# Antibody Fv design against a catechol 2,3-dioxygenase-like enzyme

The target is a bacterial catechol 2,3-dioxygenase-like enzyme of the lactoylglutathione lyase family: MPLDHIVTFLLTQNPDAATRFYRDMLGFTFVRDDGFALVFDLHGTPLRIGKVPSHTPAQNTVLGWEVSDMKAVVAELSAKGVAFERYPNMGQDEQGICTFPTGDKVAWFKDPDGNVLSLSQHAAV

Starting Fv, numbered sequentially along each chain: VH: EVQLQQSGAELVKPGASVKLSCTASGFDITTYDMHWVKQRPEQGLEWIGRILTKKGWTRYDPKFQGKATITADTSSNSAYLQVSSLTSEDTAVYYCARVDYSDSDDYYWGQGTSVTVSS VL: DIQMTQTTSSLSASLGDRVTISCRASQDIKIFLNWYQQKPDGTVKLLIYYTSILQSGVPSRFSGSGSGTDYSLTISNLEQEDVATYFCQQEKSDVKTFGGGTKLEIK

A model of the two together, with the target as the first chain:
Amino acid sequence: MPLDHIVTFLLTQNPDAATRFYRDMLGFTFVRDDGFALVFDLHGTPLRIGKVPSHTPAQNTVLGWEVSDMKAVVAELSAKGVAFERYPNMGQDEQGICTFPTGDKVAWFKDPDGNVLSLSQHAAV
Amino acid sequence: EVQLQQSGAELVKPGASVKLSCTASGFDITTYDMHWVKQRPEQGLEWIGRILTKKGWTRYDPKFQGKATITADTSSNSAYLQVSSLTSEDTAVYYCARVDYSDSDDYYWGQGTSVTVSS
Amino acid sequence: DIQMTQTTSSLSASLGDRVTISCRASQDIKIFLNWYQQKPDGTVKLLIYYTSILQSGVPSRFSGSGSGTDYSLTISNLEQEDVATYFCQQEKSDVKTFGGGTKLEIK
């Protein structure tokens, strides 16, 4: 079965803010608005953010990125004004970084539509 | 050259409706979302709403829900704003604007249409 | 709705001055704040988006700052072409709202 390449999907009811967030704050390449969706290139993986009249975001992570330096990325996004999410009993530090017993790290934030996003750093092997 | 050309000034009576036009040149209106903004004399700007032109989906400020109607017509390459049940509070300049996501630019504004509601 | 307040409706300043225009939101807008300039001829132009990012072609004498509910626009080395009304606008919500504007004049 030739499922050649993955495509990622989100929804927005606020296309102006979503575009500035993914293009300017996160630094992804804007490809086009095709009238149905805002299309971004996530370092070779397409993201389609469907434009809808209203959107209720899920409570779970819907898109995430692997990072090589969690502290540096969290610091950069925080300096831009991103407020990292805090959850009860996750053992998060002052930056909002959760470190698991394996050494893996995770942090969560939201886009303007309230879509939950995450950063992950895997422990060195 | 990218332009938004708005229809001419309107003098209308209370209780009537007015339909303002905003015609795109230099681009296809279906590739852009269109916004409408109101500015009363000596007042600030008020966002009325927007239309996702490809599907015709609208979103309004609650203050304008039922008062304003935004439409688009791809064959004329135009967006429209209808304001109903006119009162003196509807006397304003009405701007259309397109959103451009392809670079760091933001909104391209039309020149505005003056609407005067007088008895 | 998120209400935006600009308490100063007009300012008078001299060429070369540094001026600061304030804007307050009725709730935390998470840096999703823009600044627009409206020239006396009615032309409206985006200056700054997301609190502090200058729009392409905007002179570096314009700068923005703020967080939470409190935001400001600073114009350094004021020039004659800066005569305009300045509006803040939030886009934290998909229902946009503007401040009442601050009119800047040269003495």

Every structure and binding effect here is a computed estimate, not a measurement.

## CDR-L3 and the VL framework

The first candidate changes VL lysine 96 to arginine, at a CDR-L3 position that hydrogen-bonds to target Asn14. It is predicted to bind far more weakly than the incumbent, the best design so far. No reliable binding pose emerges. The charge is conserved, so perhaps the broader guanidinium group fits poorly.

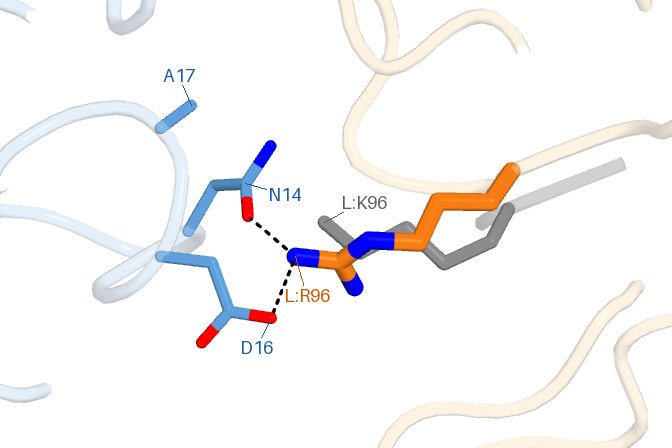
VL lysine 96 to arginine near target Asn14, Asp16 and Ala17, with the old side chain gray, the new one orange and target residues blue. Throughout, dashed lines are the polar contacts of just the one model drawn; the text counts only contacts that most of the models share.

Next is VL tyrosine 49 to tryptophan, where the framework lies against target Arg20 and Asp24. In the predictions it roughly matches the incumbent and is not kept. Tryptophan touches the same residues, so the larger ring seems to add little, while VH Asp106 loses its salt bridge to target Arg20.

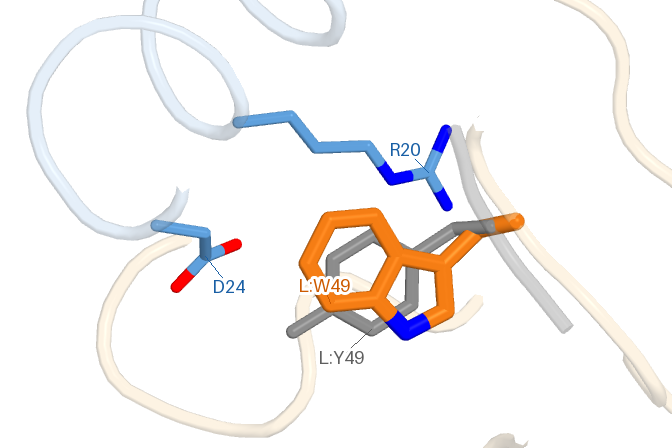
VL tyrosine 49 to tryptophan beside target Arg20 and Asp24.

## CDR-H3 and the surrounding loops

VH tyrosine 101 to isoleucine replaces a CDR-H3 residue that contacts target Pro15, Asp16, Thr19, Phe30, Asp33 and Leu38, with hydrogen bonds to Asp16 and Arg23. Modeling suggests this greatly loosens binding, and the incumbent stays. The complex cannot be placed with confidence. A short aliphatic side chain probably cannot span this mixed polar and hydrophobic patch.

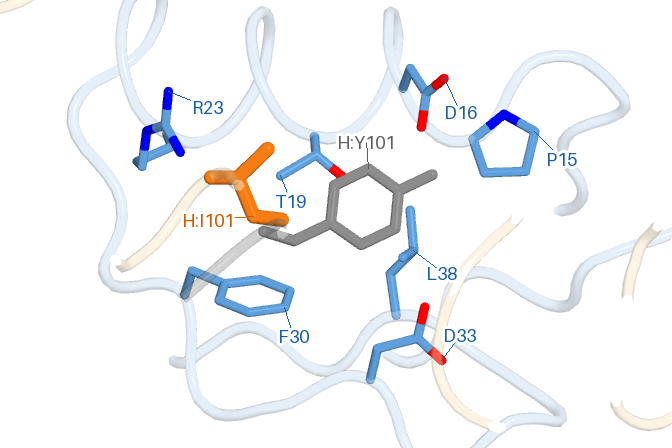
VH tyrosine 101 to isoleucine among target Pro15, Asp16, Thr19, Arg23, Phe30, Asp33 and Leu38.

The next candidate combines VH leucine 52 to tryptophan, VL isoleucine 31 to lysine and VL lysine 96 to phenylalanine. The old residues touch, respectively, target Lys51, Met25 and Gly81, and Asn14. The set is likely a large improvement, and it becomes the incumbent.

In CDR-H2, VH Trp52 covers target Pro15, Lys51, Val52 and Pro53. VL Phe96 rests against target Asp16, while VL Lys31 in CDR-L1 finds no stable partner. VH Arg50 trades a hydrogen bond to target Gln13 for contact with Pro15 and a salt bridge to Asp16. An indole against prolines is a plausible source of the gain, but the credit cannot be divided.

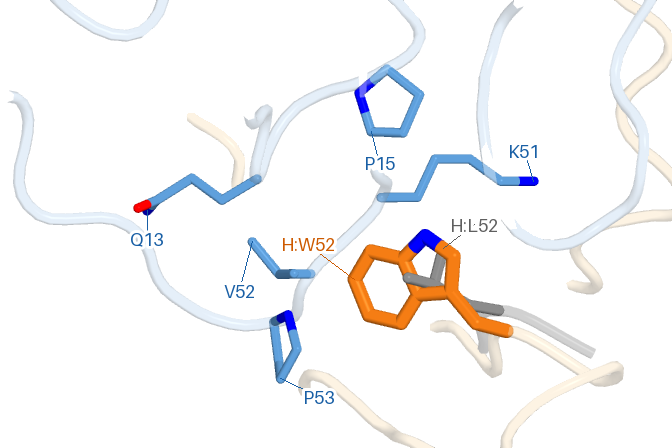
VH leucine 52 to tryptophan with target Gln13, Pro15, Lys51, Val52 and Pro53.

Another candidate carries VH threonine 58 to leucine, VH aspartate 105 to asparagine and VL tyrosine 49 to tryptophan. VH Thr58 grazes target Pro53, VH Asp105 forms salt bridges with target Arg20 and Arg23, and VL Tyr49 touches Arg20. The prediction flags a large affinity loss, so none is kept.

VH Leu58 makes no lasting contact, and VL Trp49 adds target Asp24. VH Asn105 hydrogen-bonds to target Asp16, Arg20 and Arg23 but cannot form salt bridges, and VH Arg50 loses its own. Since VL Trp49 was neutral earlier, I suspect the VH substitutions, particularly removing a negative charge beside two arginines.

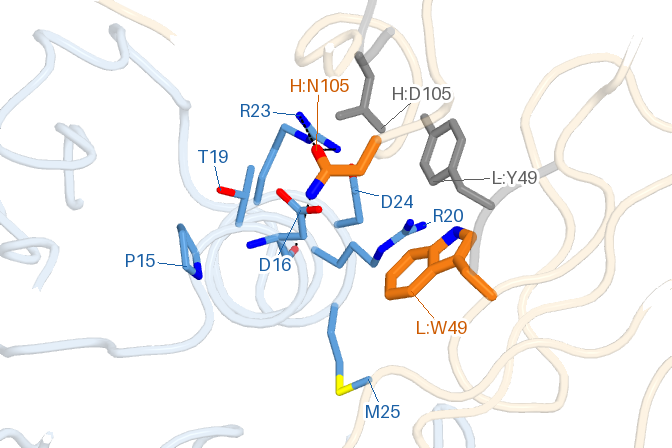
VH aspartate 105 to asparagine and VL tyrosine 49 to tryptophan near target Asp16, Thr19, Arg20, Arg23 and Asp24.

## CDR-H1 and the CDR-L2 edge

Now take VH aspartate 33 to threonine, VL tyrosine 49 to threonine and VL isoleucine 53 to leucine. VH Asp33 pairs with target Lys51, despite sitting near the like-charged target Asp33. The VL residues touch target Arg20 and Asp24, respectively. This candidate is expected to bind more weakly than the incumbent and is dropped.

Both VL positions keep their partners, but VH Thr33 only brushes target Lys51, and VH Arg50 again loses its salt bridge. The missing charge pairs may outweigh any relief from repulsion, though no single substitution can be blamed.

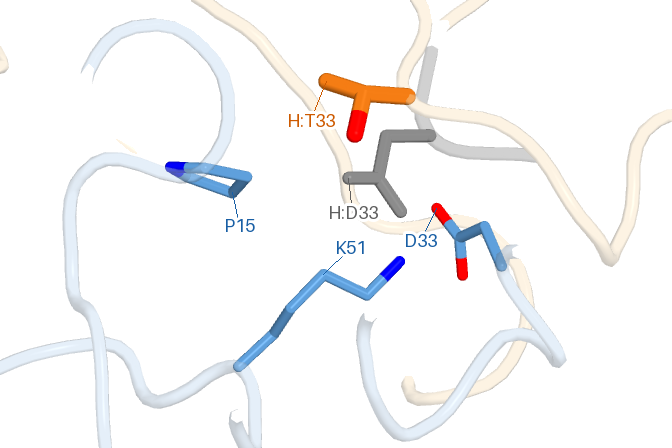
VH aspartate 33 to threonine near target Pro15, Asp33 and Lys51.

VL isoleucine 53 to leucine then comes alone, at its contact with target Asp24. Its predicted standing is level with the incumbent, so isoleucine stays. Leucine makes the same contact, which points to the other two substitutions for the preceding loss.

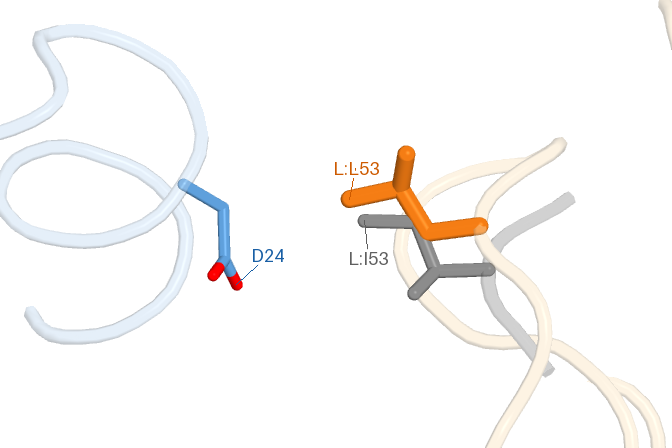
VL isoleucine 53 to leucine beside target Asp24.

## CDR-H3 and CDR-L3

VH serine 102 to phenylalanine alters a CDR-H3 residue in light contact with target Arg23 and Phe30. The modeled complex suggests looser binding, and serine stays. The new ring does meet target Phe30, but VH Asp33 stops packing against target Lys51. The bulk may shift the neighboring loops.

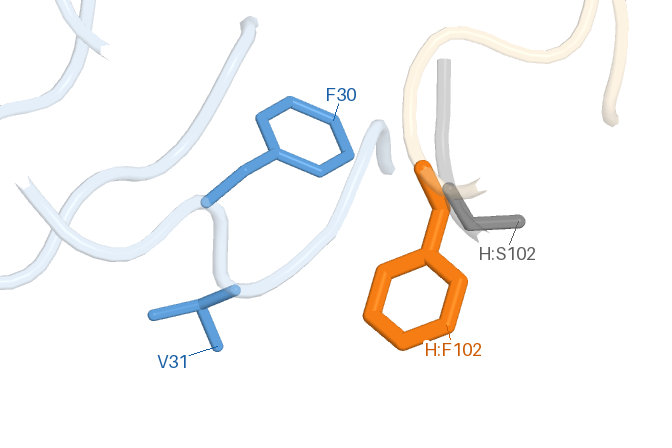
VH serine 102 to phenylalanine near target Phe30 and Val31.

VL phenylalanine 96 to asparagine removes the ring lying against target Asp16. This is likely a major setback and is not adopted. No dependable pose is found. With lysine workable in the starting design and arginine not, shape and nonpolar surface may matter more here than hydrogen bonding.

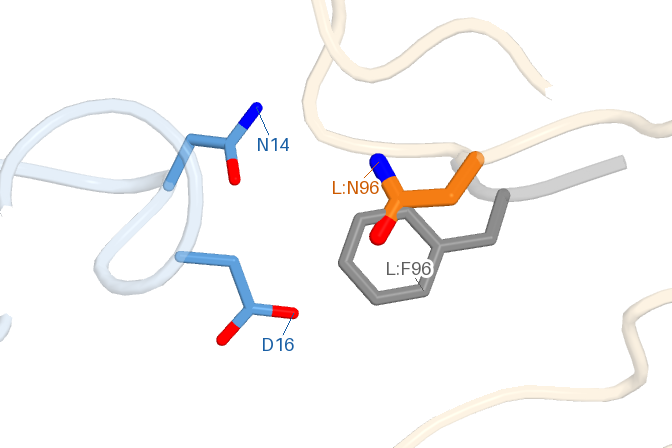
VL phenylalanine 96 to asparagine near target Asn14 and Asp16.

## The rim of CDR-H1 and CDR-H2

VH threonine 31 to tyrosine changes a CDR-H1 residue that skims target Asp33 and Gly35. It registers as probably neutral for affinity and is left out. Tyrosine reaches target Asp34, but this loop contact may be too exposed to contribute.

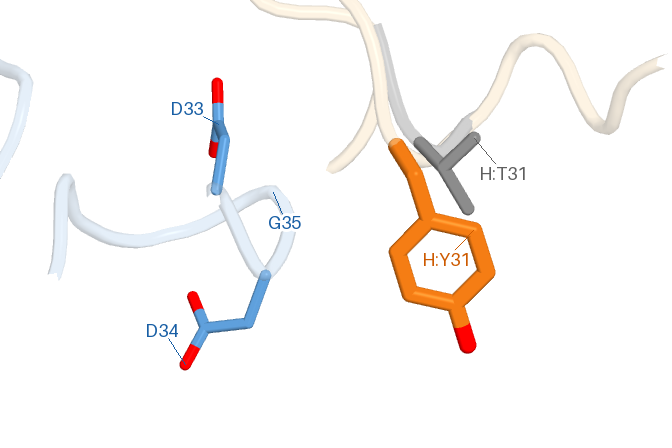
VH threonine 31 to tyrosine beside target Asp33, Asp34 and Gly35.

VH arginine 59 to serine shortens a CDR-H2 side chain that just reaches target Pro53. The candidate is predicted to bind much more weakly, so arginine remains. Serine has no steady contact, and packing is lost between VH Asp33 and target Lys51 and between VH Arg50 and target Pro15. The direct contact hardly explains so large an effect, so arginine may support its neighbors.

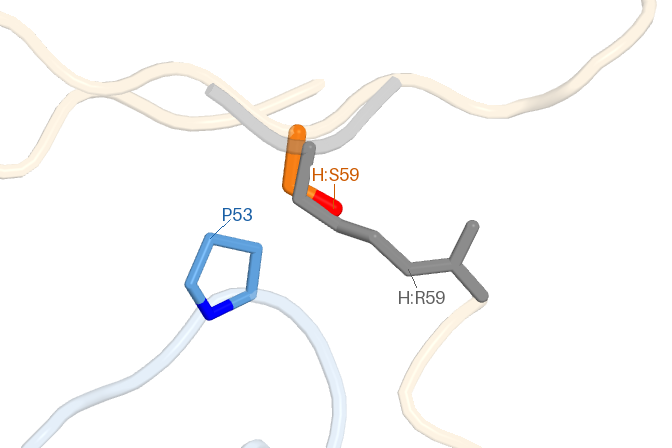
VH arginine 59 to serine near target Pro53.

VH lysine 55 to asparagine affects the CDR-H2 contact with target Phe36. It outperforms the incumbent in the predictions and takes its place. Asparagine only grazes that ring, so the contacts do not explain the gain.

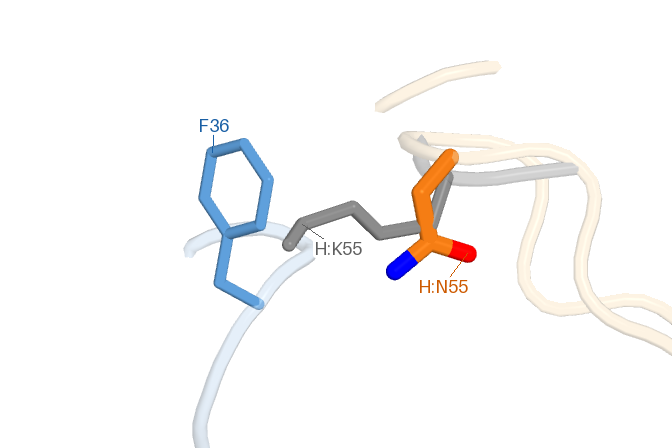
VH lysine 55 to asparagine beside target Phe36.

## Around the target's Arg20 helix

VL tyrosine 50 to leucine changes a CDR-L2 residue resting on target Arg20 and Met25. Modeling suggests tighter binding, and this becomes the incumbent. Leucine keeps both contacts, while VL Lys31 gains target Gly81 and VL Phe32 gains Met25. VL Glu91 loses some packing. The smaller hydrophobic side chain may let CDR-L1 settle closer.

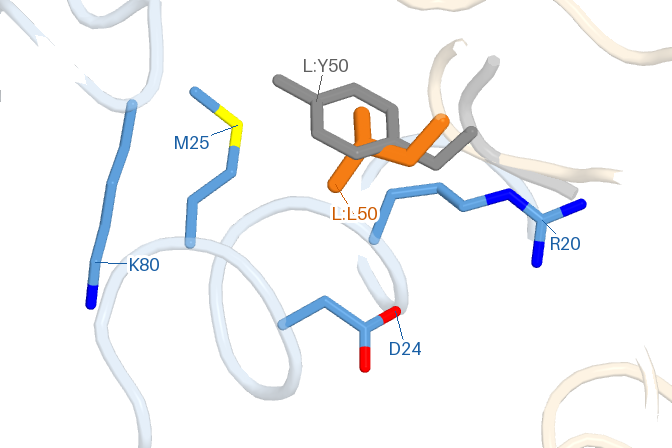
VL tyrosine 50 to leucine with target Arg20, Asp24, Met25 and Lys80.

The next candidate joins VH tyrosine 101 to leucine, VH serine 104 to tyrosine and VL serine 93 to isoleucine. VH Tyr101 spans its broad patch, VH Ser104 has no regular partner, and the VL Ser93 backbone hydrogen-bonds to target Asn14. The set is likely a setback and is discarded.

VH Tyr104 gains target Arg23 and a hydrogen bond to Asp24. However, VH Leu101 loses target Phe30, Asp33, Leu38 and the hydrogen bond to Asp16, and VL Ile93 barely reaches target Asn14. Lost reach at VH 101 fits the earlier isoleucine result, though it is not isolated here.

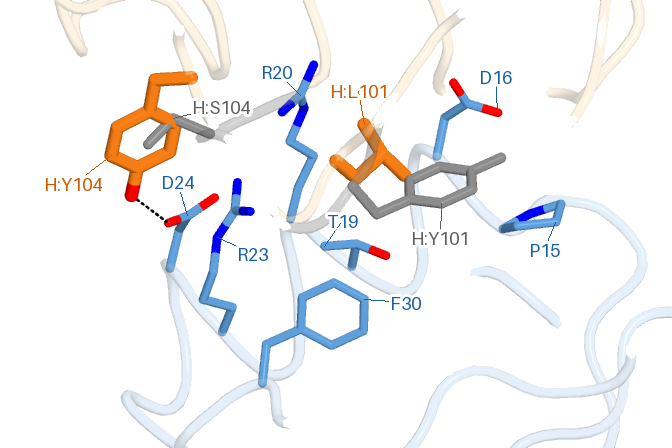
VH tyrosine 101 to leucine and VH serine 104 to tyrosine near target Pro15, Asp16, Thr19, Arg23, Asp24 and Phe30.

## The whole interface

The best design carries VH Trp52 and Asn55 with VL Lys31, Leu50 and Phe96, and is predicted to bind far better than the start: VH: EVQLQQSGAELVKPGASVKLSCTASGFDITTYDMHWVKQRPEQGLEWIGRIWTKNGWTRYDPKFQGKATITADTSSNSAYLQVSSLTSEDTAVYYCARVDYSDSDDYYWGQGTSVTVSS VL: DIQMTQTTSSLSASLGDRVTISCRASQDIKKFLNWYQQKPDGTVKLLIYLTSILQSGVPSRFSGSGSGTDYSLTISNLEQEDVATYFCQQEKSDVFTFGGGTKLEIK

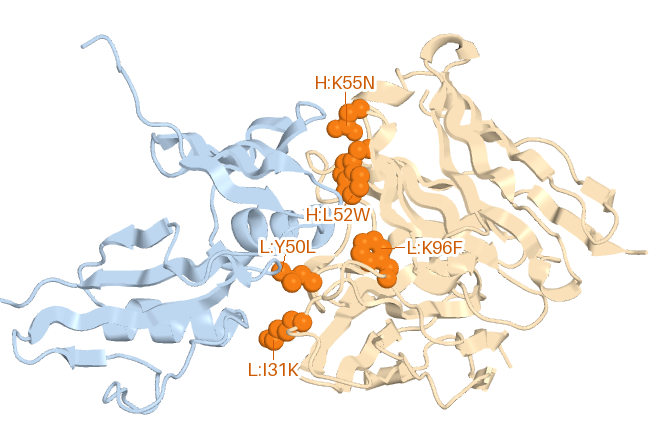
The final complex, with the target pale blue, the binder pale orange and changed side chains as orange spheres.

The predictions favor aromatic side chains around target Pro15 and Asp16: tyrosine at VH 101, phenylalanine at VL 96 and, on evidence from a combined substitution, tryptophan at VH 52. They also favor leucine at VL 50 against target Arg20 and Met25, asparagine at VH 55 and arginine at VH 59. Less directly, they support keeping VH Asp33 opposite target Lys51, VH Arg50 opposite target Asp16 and VH Asp105 near the target's arginines.

By the same predictions, avoid aliphatic replacements at VH 101, arginine or asparagine at VL 96, and phenylalanine at VH 102. Larger rings at VH 31 or VL 49 offer no expected gain.